# Editing a minibinder against a Streptomyces ANTAR domain-containing protein

Target, an ANTAR domain-containing protein from Streptomyces (possibly one domain of it): MRIASGQGPCVECYRTGASQANIDLVGAESAAAWPHFVSRACETGDAVTHAIPLRLRNRVVGALNLFQNTPRKLGEDDIALAQALADVATIAILQERTLEQSYVENGLLENALTSRILIEQVKGVLAERWNTSVDDAFAAFRSYARARHLRLSELAARIIAGDFDTAAIPAPTTTRPGDHHD

Starting design, a 71-residue minibinder: EPPISFKVSITLFDDDGDPDTVEAEVRVSEARKKKKKDKDEKDAILLVLRYFLDEILELVKEWKEKKRKKS

Predicted complex (target, then binder):
Amino acid sequence: MRIASGQGPCVECYRTGASQANIDLVGAESAAAWPHFVSRACETGDAVTHAIPLRLRNRVVGALNLFQNTPRKLGEDDIALAQALADVATIAILQERTLEQSYVENGLLENALTSRILIEQVKGVLAERWNTSVDDAFAAFRSYARARHLRLSELAARIIAGDFDTAAIPAPTTTRPGDHHD
Amino acid sequence: EPPISFKVSITLFDDDGDPDTVEAEVRVSEARKKKKKDKDEKDAILLVLRYFLDEILELVKEWKEKKRKKS
């Protein structure tokens, strides 16, 4: 879908620099303001949307959009957390545009957060393969990496890229209740 | 009782105020529901924000790769 004119809360968020949180997509006001946008939300089952500004100092460069399928509203603490994360994301986006300003800082941020993404993905893959909890899968993954002097992030990247056979990692010796053959 | 689900996207605007950047859409679904019901909604929000941050970093990585090819 192209965002020609039914952009809804994200355009307002960009224009004003203020968050547009807890927008009821099934309400009459939203349907009157953004009929095309609301029609699409009905197709996907979304009930509430939030637009959080991507901002740094006096600049707004975009909006972070959240859609949820429940009618529950976010509290002030949750919106503040979303804004803090949007602020961090804005820094990462803008630092990509200013290559030489803080190369070291940008690289450290990327490595730390990218490593977390890869590690979380690997936890899910191993937990499913071993039919075990994510916590037990992570413990086994970490023990394997430590025993072989590997960085977790490097091993996780290889697993996700398909460059590592996960069968080489010993499955956890957990005692799942009544589970012996799986 | 459908699972709680969230979608996250980013819209960037150019100097003319038009949405000129490709939106990225990430879906996060909480497949589990239940035991810690007193924290269910807070845990779901934290999970969404955690995945959002992770996915934004992937987008930034992709944009940096594309910008490098342009330069």
């Amino acid at each position: 879908m192209r965002i020609a004119s039914g952009q809804g809360p994200c355009v307002e968020c960009y224009r004003t620099g203020a968050s547009q949180a807890n927008i009821d997509l099934v309400g009459a006001e939203s349907a009157a303001a953004w009929p095309h946008f609301v029609s699409r939300a009905c197709e996907t089952g979304d009930a509430v949307t939030h637009a959080i500004p991507l901002r740094l100092r006096n600049r707004v460069v975009g909006a972070l959009n959240l859609f949820q399928n429940t009618p529950r509203k976010l509290g002030e603490d949750d919106i503040a957390l979303a804004q803090a994360l949007a602020d961090v994301a804005t820094i990462a986006i803008l630092q990509e545009r200013t290559l030489e300003q803080s190369y070291v800082e940008n690289g450290l941020l990327e490595n730390a957060l990218t490593s977390r993404i890869l590690i979380e993905q690997v936890k899910g893959v191993l937990a499913e393969r071993w039919n075990t909890s994510v916590d037990d899968a992570f413990a086994a993954f970490r023990s394997y990496a430590r025993a072989r002097h590997l960085r977790l992030s490097e091993l996780a990247a290889r697993i996700i890229a398909g460059d590592f056979d996960t069968a080489a990692i010993p499955a956890p010796t957990t005692t799942r209740p009544g589970d012996h053959h799986d | 009782e459908p699972p709680i689900s969230f979608k996250v996207s980013i819209t960037l605007f150019d100097d003319d105020g038009d949405p000129d950047t490709v939106e990225a859409e990430v879906r996060v679904s909480e497949a589990r529901k239940k035991k810690k019901k007193d924290k269910d909604e807070k845990d779901a929000i934290l999970l969404v924000l955690r995945y959002f941050l992770d996915e934004i970093l992937e987008l930034v990585k992709e944009w940096k790769e594309k910008k490098r090819k342009k330069s």

In the starting complex, the binder's first strand lies along the target's Val61 to Asn69, pairing with it through backbone hydrogen bonds. The binder's helix covers an adjoining, largely hydrophobic surface that includes target Leu81, Leu85, Ala89 and Ile93, and a binder loop reaches target Arg72. All structures and binding effects described here are computed predictions, not experimental measurements.

## 1. Variant I10L

Binder Ile10, in the first strand, only grazes target Leu54, Ala63, Leu64 and Asn65. With leucine in its place, predicted binding is essentially unchanged, and the edit is not kept. Leu10 packs against target Leu54 and Leu64, but the closer contact brings no evident gain. Either aliphatic shape appears to suit the position.

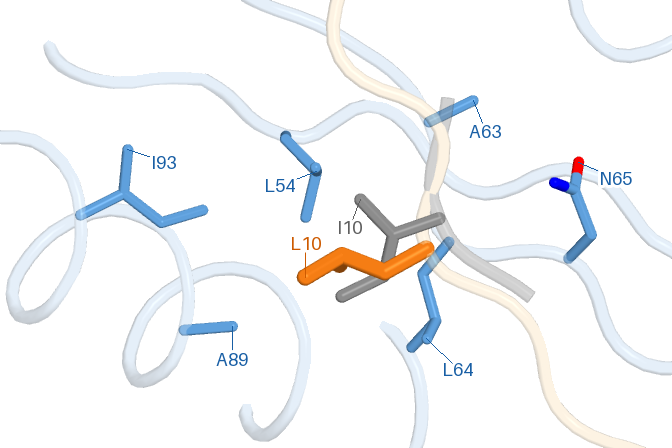
The I10L edit near target Leu54, Leu64 and Asn65, with the old side chain in gray, the new one in orange and target residues in blue. Throughout, dashed lines are the polar contacts of just the one model drawn; the text goes by what most predictions agree on, which may be fewer bonds.

## 2. Variant V8P

This edit puts proline in place of binder Val8, a first-strand residue that packs against target Leu66. It is predicted to stabilize the complex, and the variant becomes the best design so far.

Pro8 makes only slight contact with target Asn65 and Leu66, and the binder repositions. Binder Phe6 gains target Leu74, and binder Ile4 moves from target Thr70 to Gln68. Binder Arg27 takes over the salt bridge to target Asp46 from Lys7, which also stops packing on target Phe67. Proline often disrupts strands because it lacks an amide hydrogen, but here the backbone bonds to the target come from the flanking residues. The benefit may lie in the adjusted pose.

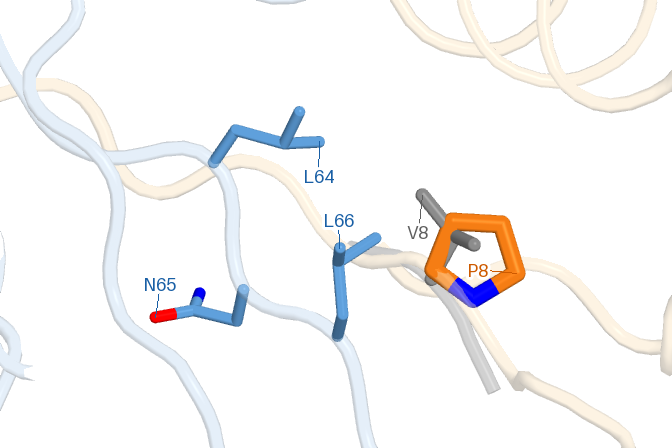
The V8P edit beside target Leu64, Asn65 and Leu66.

## 3. Variant T21E

Binder Thr21, in the second strand, has no persistent contact with the target and is changed to glutamate. The variant falls far behind in the prediction and is discarded. No reliable pose emerges, and the contacts do not explain why. One possibility is that losing a β-branched residue, which favors strand structure, unsettles the binder's own sheet.

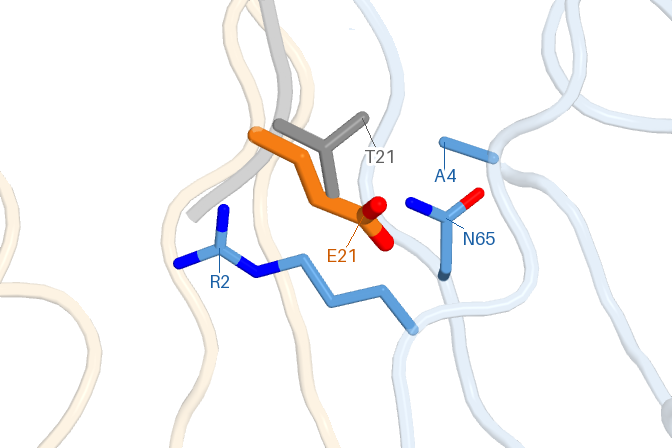
The T21E edit, shown with target Arg2, Ala4 and Asn65.

## 4. Variant L12M

Methionine replaces binder Leu12, which rests on Val61 in the target's strand and Ile93 in its helix. The variant ranks about level with the best design so far, which stays in place. Met12 touches the same residues, suggesting that a flexible hydrophobic side chain of similar size can do the same job.

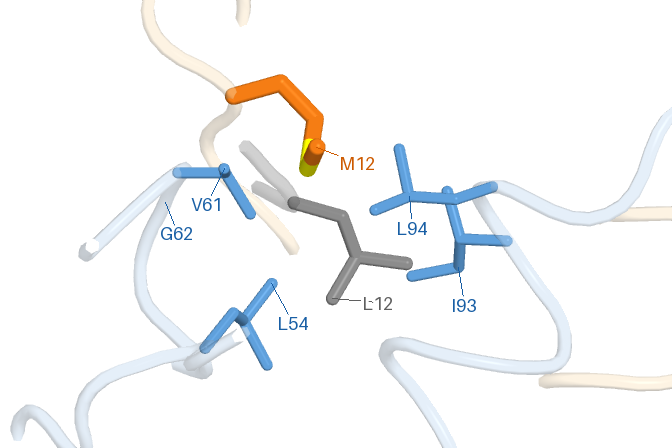
The L12M edit near target Val61 and Ile93.

## 5. Variant F6V

Binder Phe6 reaches from the first strand to target Gln68 and Leu74. Reducing it to valine is predicted to destabilize the complex, so phenylalanine stays.

Val6 packs against target Leu66 instead, and the pose shifts. Binder Ile4 loses target Gln68, binder Ser5 loses a hydrogen bond to target Asn69, and binder Phe13 loses target Cys10. Valine is probably too short to span the space the ring fills, with consequences at both ends of the strand.

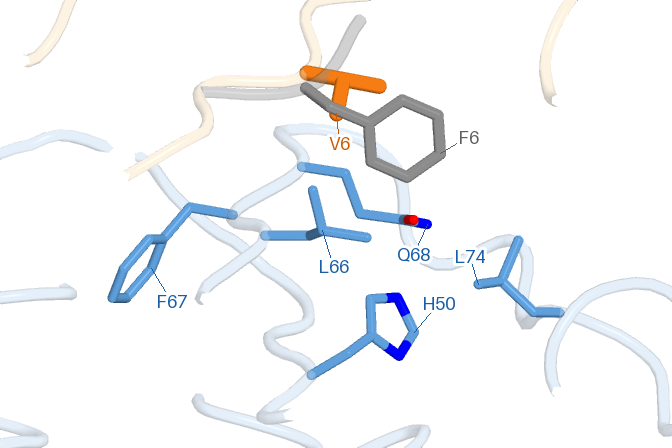
The F6V edit among target Leu66, Gln68 and Leu74.

## 6. Variant I10E

Binder Ile10, in light contact with target Leu54, Ala63, Leu64 and Asn65, now becomes glutamate. Predicted binding is greatly reduced, and the edit is dropped. The binder can no longer be placed with confidence. Since isoleucine and leucine are both accepted, the likely problem is burying a carboxylate beside the target's leucines, where it would shed water without finding a compensating charge.

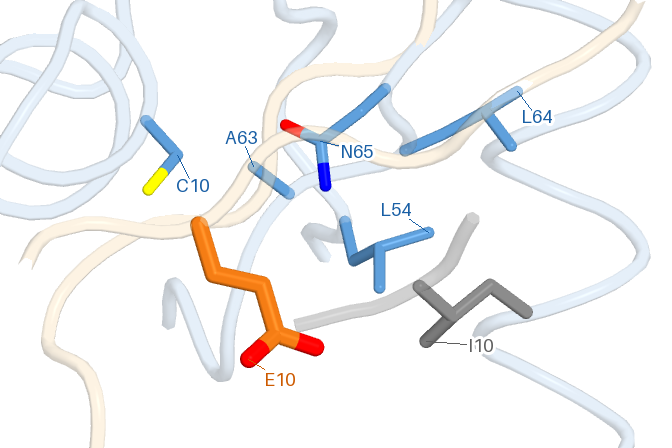
The I10E edit, with the variant laid onto the earlier design's pose near target Leu54, Ala63, Leu64 and Asn65.

## 7. Variant P3M with F52L

Binder Pro3, whose backbone hydrogen-bonds to target Asn69, becomes methionine. In the binder's helix, Phe52, which packs against target Leu66 and Leu85, becomes leucine. Together the edits outperform the best design so far in silico, and both are carried forward.

Met3 preserves the backbone bond, while Leu52 keeps target Leu66 but not Leu85. Binder Thr11 also loses contact with target Cys10. These losses do not account for the improvement. A smaller side chain might let the helix settle more comfortably, or removing proline might ease the start of the strand, but neither edit is tested alone.

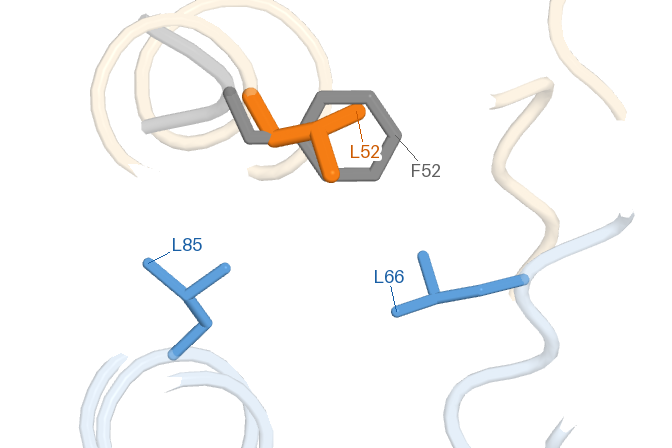
The F52L edit near target Leu66 and Leu85, with the old binder laid onto the new pose.

## 8. Variant F13Y

Binder Phe13 packs against target Cys10, Val11, Tyr14 and Gly62, and its backbone pairs with target Val61. Adding a hydroxyl to make tyrosine leaves predicted binding about the same, and the edit is not adopted.

Tyr13 retains these interactions except the one with Val11, and binder Thr11 regains target Cys10. The shared aromatic ring seems to supply what this patch needs, with no clear benefit from the hydroxyl.

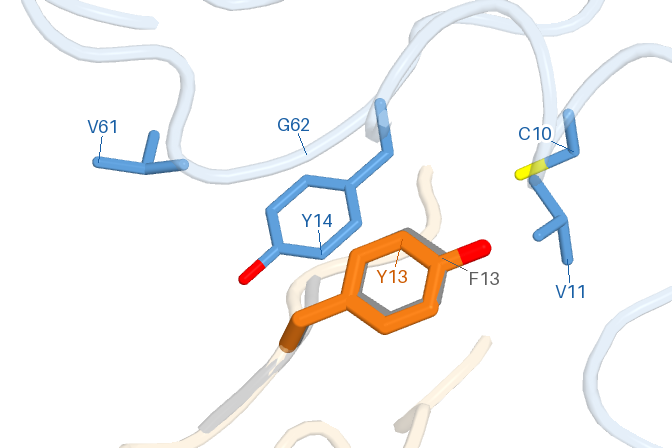
The F13Y edit among target Cys10, Val11, Tyr14, Val61 and Gly62.

## 9. Variant E41N with K42R

These edits are neighbors in the loop before the binder's helix. Glu41, which packs against target Arg72, becomes asparagine, and Lys42, which has no lasting target contact, becomes arginine. The variant underperforms severely in silico, and neither edit is kept.

The prediction gives no dependable pose. Removing a negative charge beside the target's arginine is a plausible cause, although the effect of K42R cannot be separated from it.

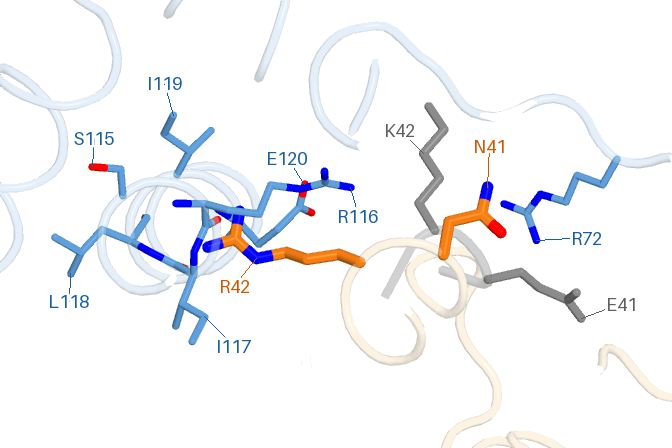
The E41N and K42R edits, with the variant laid onto the earlier design's pose, shown with target Arg72 and Ser115 to Glu120.

## 10. Variant K64M

Late in the binder's helix, Lys64 hydrogen-bonds to the backbone of target Ala92 and packs against target Ile93. The methionine variant ranks lower in the prediction and is set aside.

Met64 lies against target Glu96 instead, the pose moves, and binder Trp63 loses target Ile93. Methionine resembles the hydrocarbon stem of lysine but lacks its amino group, so the lost hydrogen bond probably helps to hold this end of the helix in place.

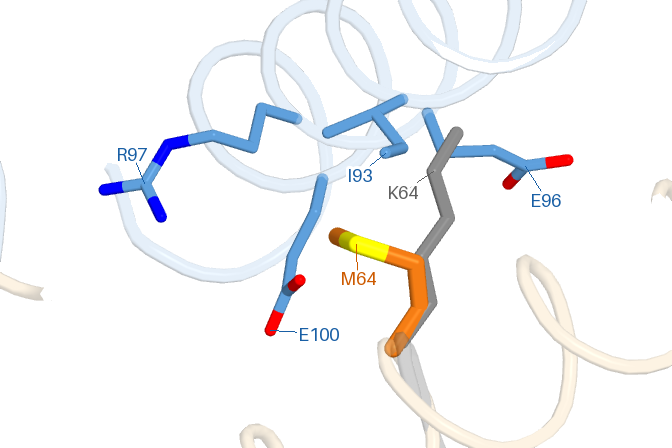
The K64M edit near target Ile93 and Glu96, with the old binder laid onto the new pose.

## 11. Variant I45F

Binder Ile45, near the start of the helix, sits against target Arg72, Leu74 and Asp78. Enlarging it to phenylalanine is predicted to destabilize the complex strongly, so isoleucine remains.

Phe45 still touches Leu74 and Asp78 but loses Arg72, and the binder is displaced. Binder Ile4 returns from target Gln68 to Thr70, and Lys7 replaces Arg27 as the binder's partner for target Asp46. Binder Glu41 gains a hydrogen bond to target Thr70, while binder Ser5 loses one to target Asn69. The rigid ring is probably too bulky for this corner of the site.

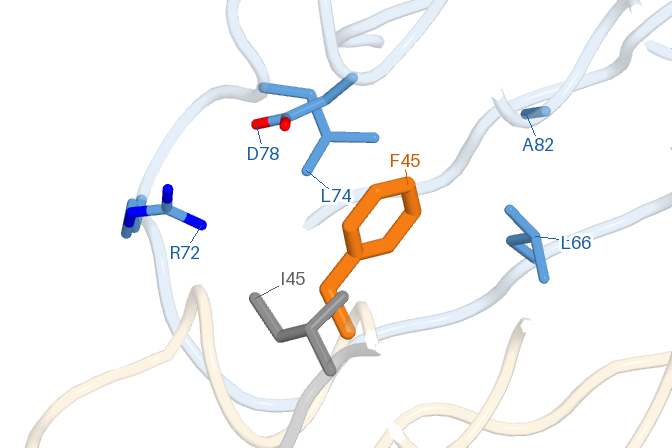
The I45F edit near target Arg72, Leu74 and Asp78.

## 12. Variant P2L with P8H

Two prolines in the binder's first strand are replaced. Pro2, which brushes target Asn69 and Thr70, becomes leucine, and Pro8, which brushes target Asn65 and Leu66, becomes histidine. The variant ranks far lower in the prediction, and both edits are dropped.

No convincing pose is found. A large, polar histidine may fit poorly beside target Leu66, where the compact valine and proline both fit, but a contribution from P2L cannot be excluded.

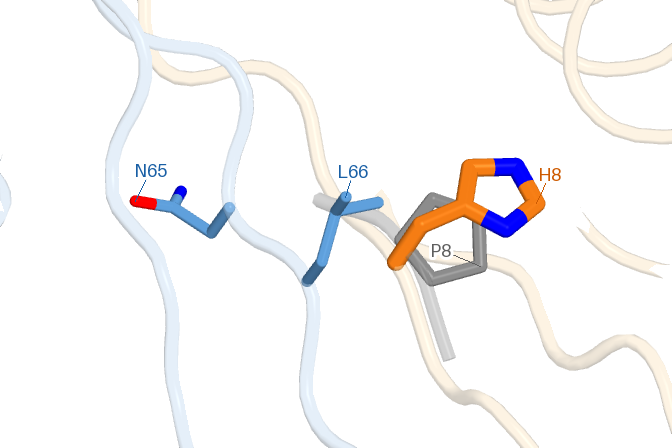
The P8H edit beside target Asn65 and Leu66.

## 13. Variant W63Y

Binder Trp63, late in the helix, packs against target Ile93 and is exchanged for the smaller tyrosine. Predicted binding is effectively unchanged, and the best design so far keeps its tryptophan. Tyr63 makes no consistent target contact, while binder Thr11 picks up target Cys10. The tryptophan contact therefore looks dispensable, perhaps because binder Leu12, Val60 and Lys64 also cover target Ile93.

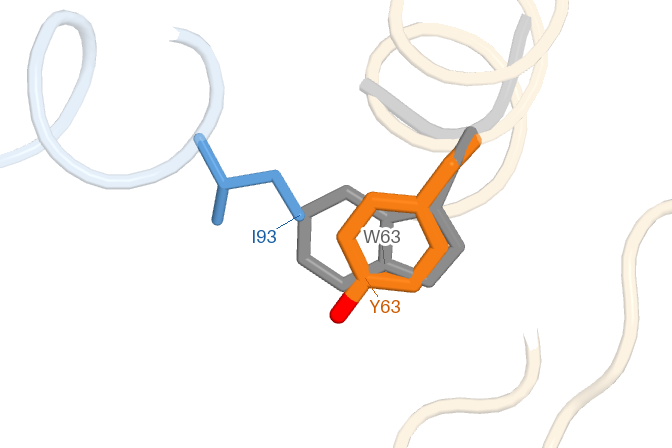
The W63Y edit near target Ile93.

## 14. Variant P19K with V60K

Lysine replaces both binder Pro19, a second-strand residue with no sustained target contact, and binder Val60, a helix residue packed against target Ala89, Ala92 and Ile93. The pair comes out far behind in the prediction and is not retained.

The binder's position becomes uncertain. A long, charged side chain at position 60 would be hard to accommodate against this nonpolar patch, making V60K the more obvious suspect. P19K could also disturb the binder's fold, and the two are not tested separately.

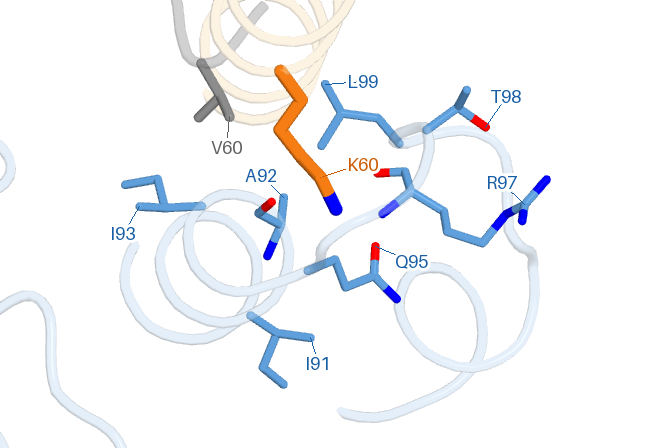
The V60K edit, with the variant laid onto the earlier design's pose near target Ala92, Ile93 and Gln95.

## 15. Variant P2Y

Binder Pro2, at the fringe of the interface by target Asn69 and Thr70, becomes tyrosine. Predicted binding is improved, and this variant takes over as the best design so far.

Tyr2 itself has no steady hold on the target. Binder Asp38 gains a salt bridge to target Arg72, and binder Thr11 packs against target Cys10. Meanwhile, binder Ile4 loses target Gln68, binder Ile45 loses target Asp78, and binder Ser5 gives up a hydrogen bond to target Asn69. This mixed exchange offers no clear explanation, and the effect may be indirect.

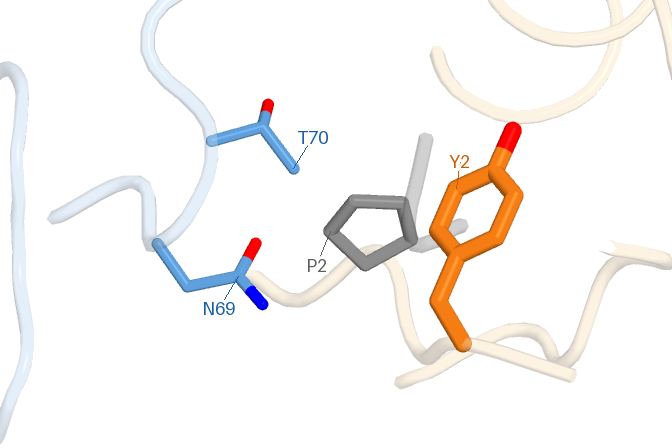
The P2Y edit near target Asn69 and Thr70.

## 16. Variant L49A

Binder Leu49, in the helix, packs against target Asp78 and Leu81 and is trimmed to alanine. The variant comes out ahead in the prediction, and the edit is kept.

Ala49 only skims target Leu81 and Leu85, but the preceding binder loop makes new backbone hydrogen bonds, from Glu41 to target Lys73 and from Asp43 to target Asp78. This also brings the two aspartates' like charges close together, and target Arg72 loses its contacts with binder Asp38 and Ile45. Removing bulk probably lets the loop and the start of the helix sit closer to the target, outweighing those costs.

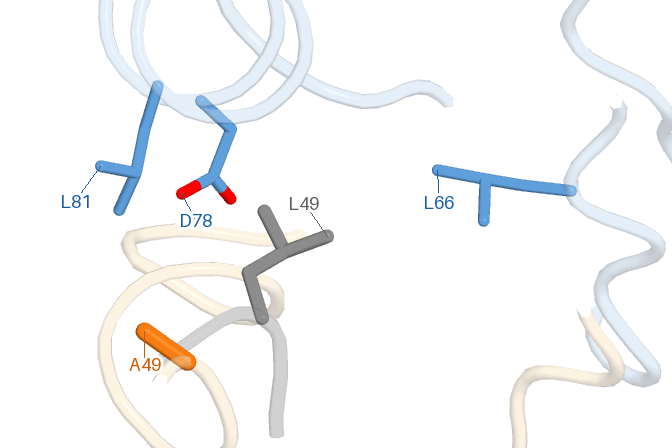
The L49A edit near target Leu66, Asp78 and Leu81.

## The resulting design

The best design overall is variant 16, which carries P2Y, P3M, V8P, L49A and F52L. It ranks far above the starting design in silico, and its interface is predicted with confidence.

Final sequence: EYMISFKPSITLFDDDGDPDTVEAEVRVSEARKKKKKDKDEKDAILLVARYLLDEILELVKEWKEKKRKKS

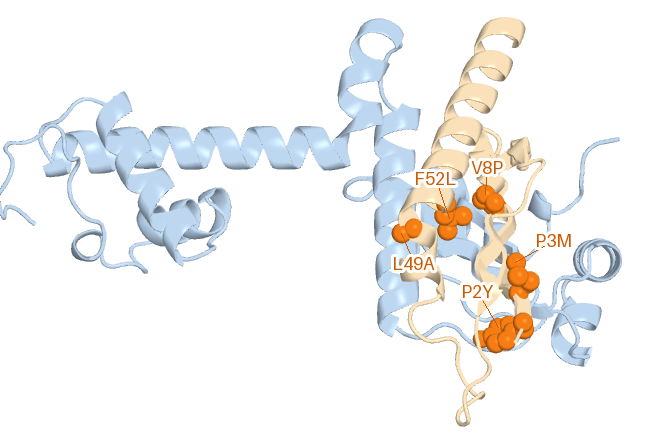
The whole final complex, with the target in pale blue, the binder in pale orange and side chains that differ from the start as orange spheres.

## What this target wants from a binder

The predictions favor a strand that pairs through binder positions 5, 7, 9, 11 and 13 with target Asn69, Phe67, Asn65, Ala63 and Val61. Along it, they favor a large ring at position 6, an aliphatic residue at 10, leucine or methionine at 12, and phenylalanine or tyrosine at 13. Proline suits position 8, and tyrosine suits position 2, which in the final complex packs against target Thr70 and Arg72.

On the binder's helix, the predictions favor hydrophobic side chains of modest size: Ile45 against target Leu74, a small Ala49, and Leu52, Leu53, Ile56 and Val60 across the surface formed by target Leu66, Leu85, Ala89 and Ile93. Polar contacts secure both ends in the final model. Binder Glu41 forms a salt bridge with target Arg72, the backbone of binder residues 43 to 46 hydrogen-bonds to target Asp78, and binder Lys64 bonds to the backbone of target Ala92 and Gln95.

The predictions disfavor glutamate at binder positions 10 and 21, valine at 6, phenylalanine at 45 and methionine at 64. Lysine at 60, histidine at 8 and loss of the acid at 41 also warrant caution, although each is tested only alongside another edit.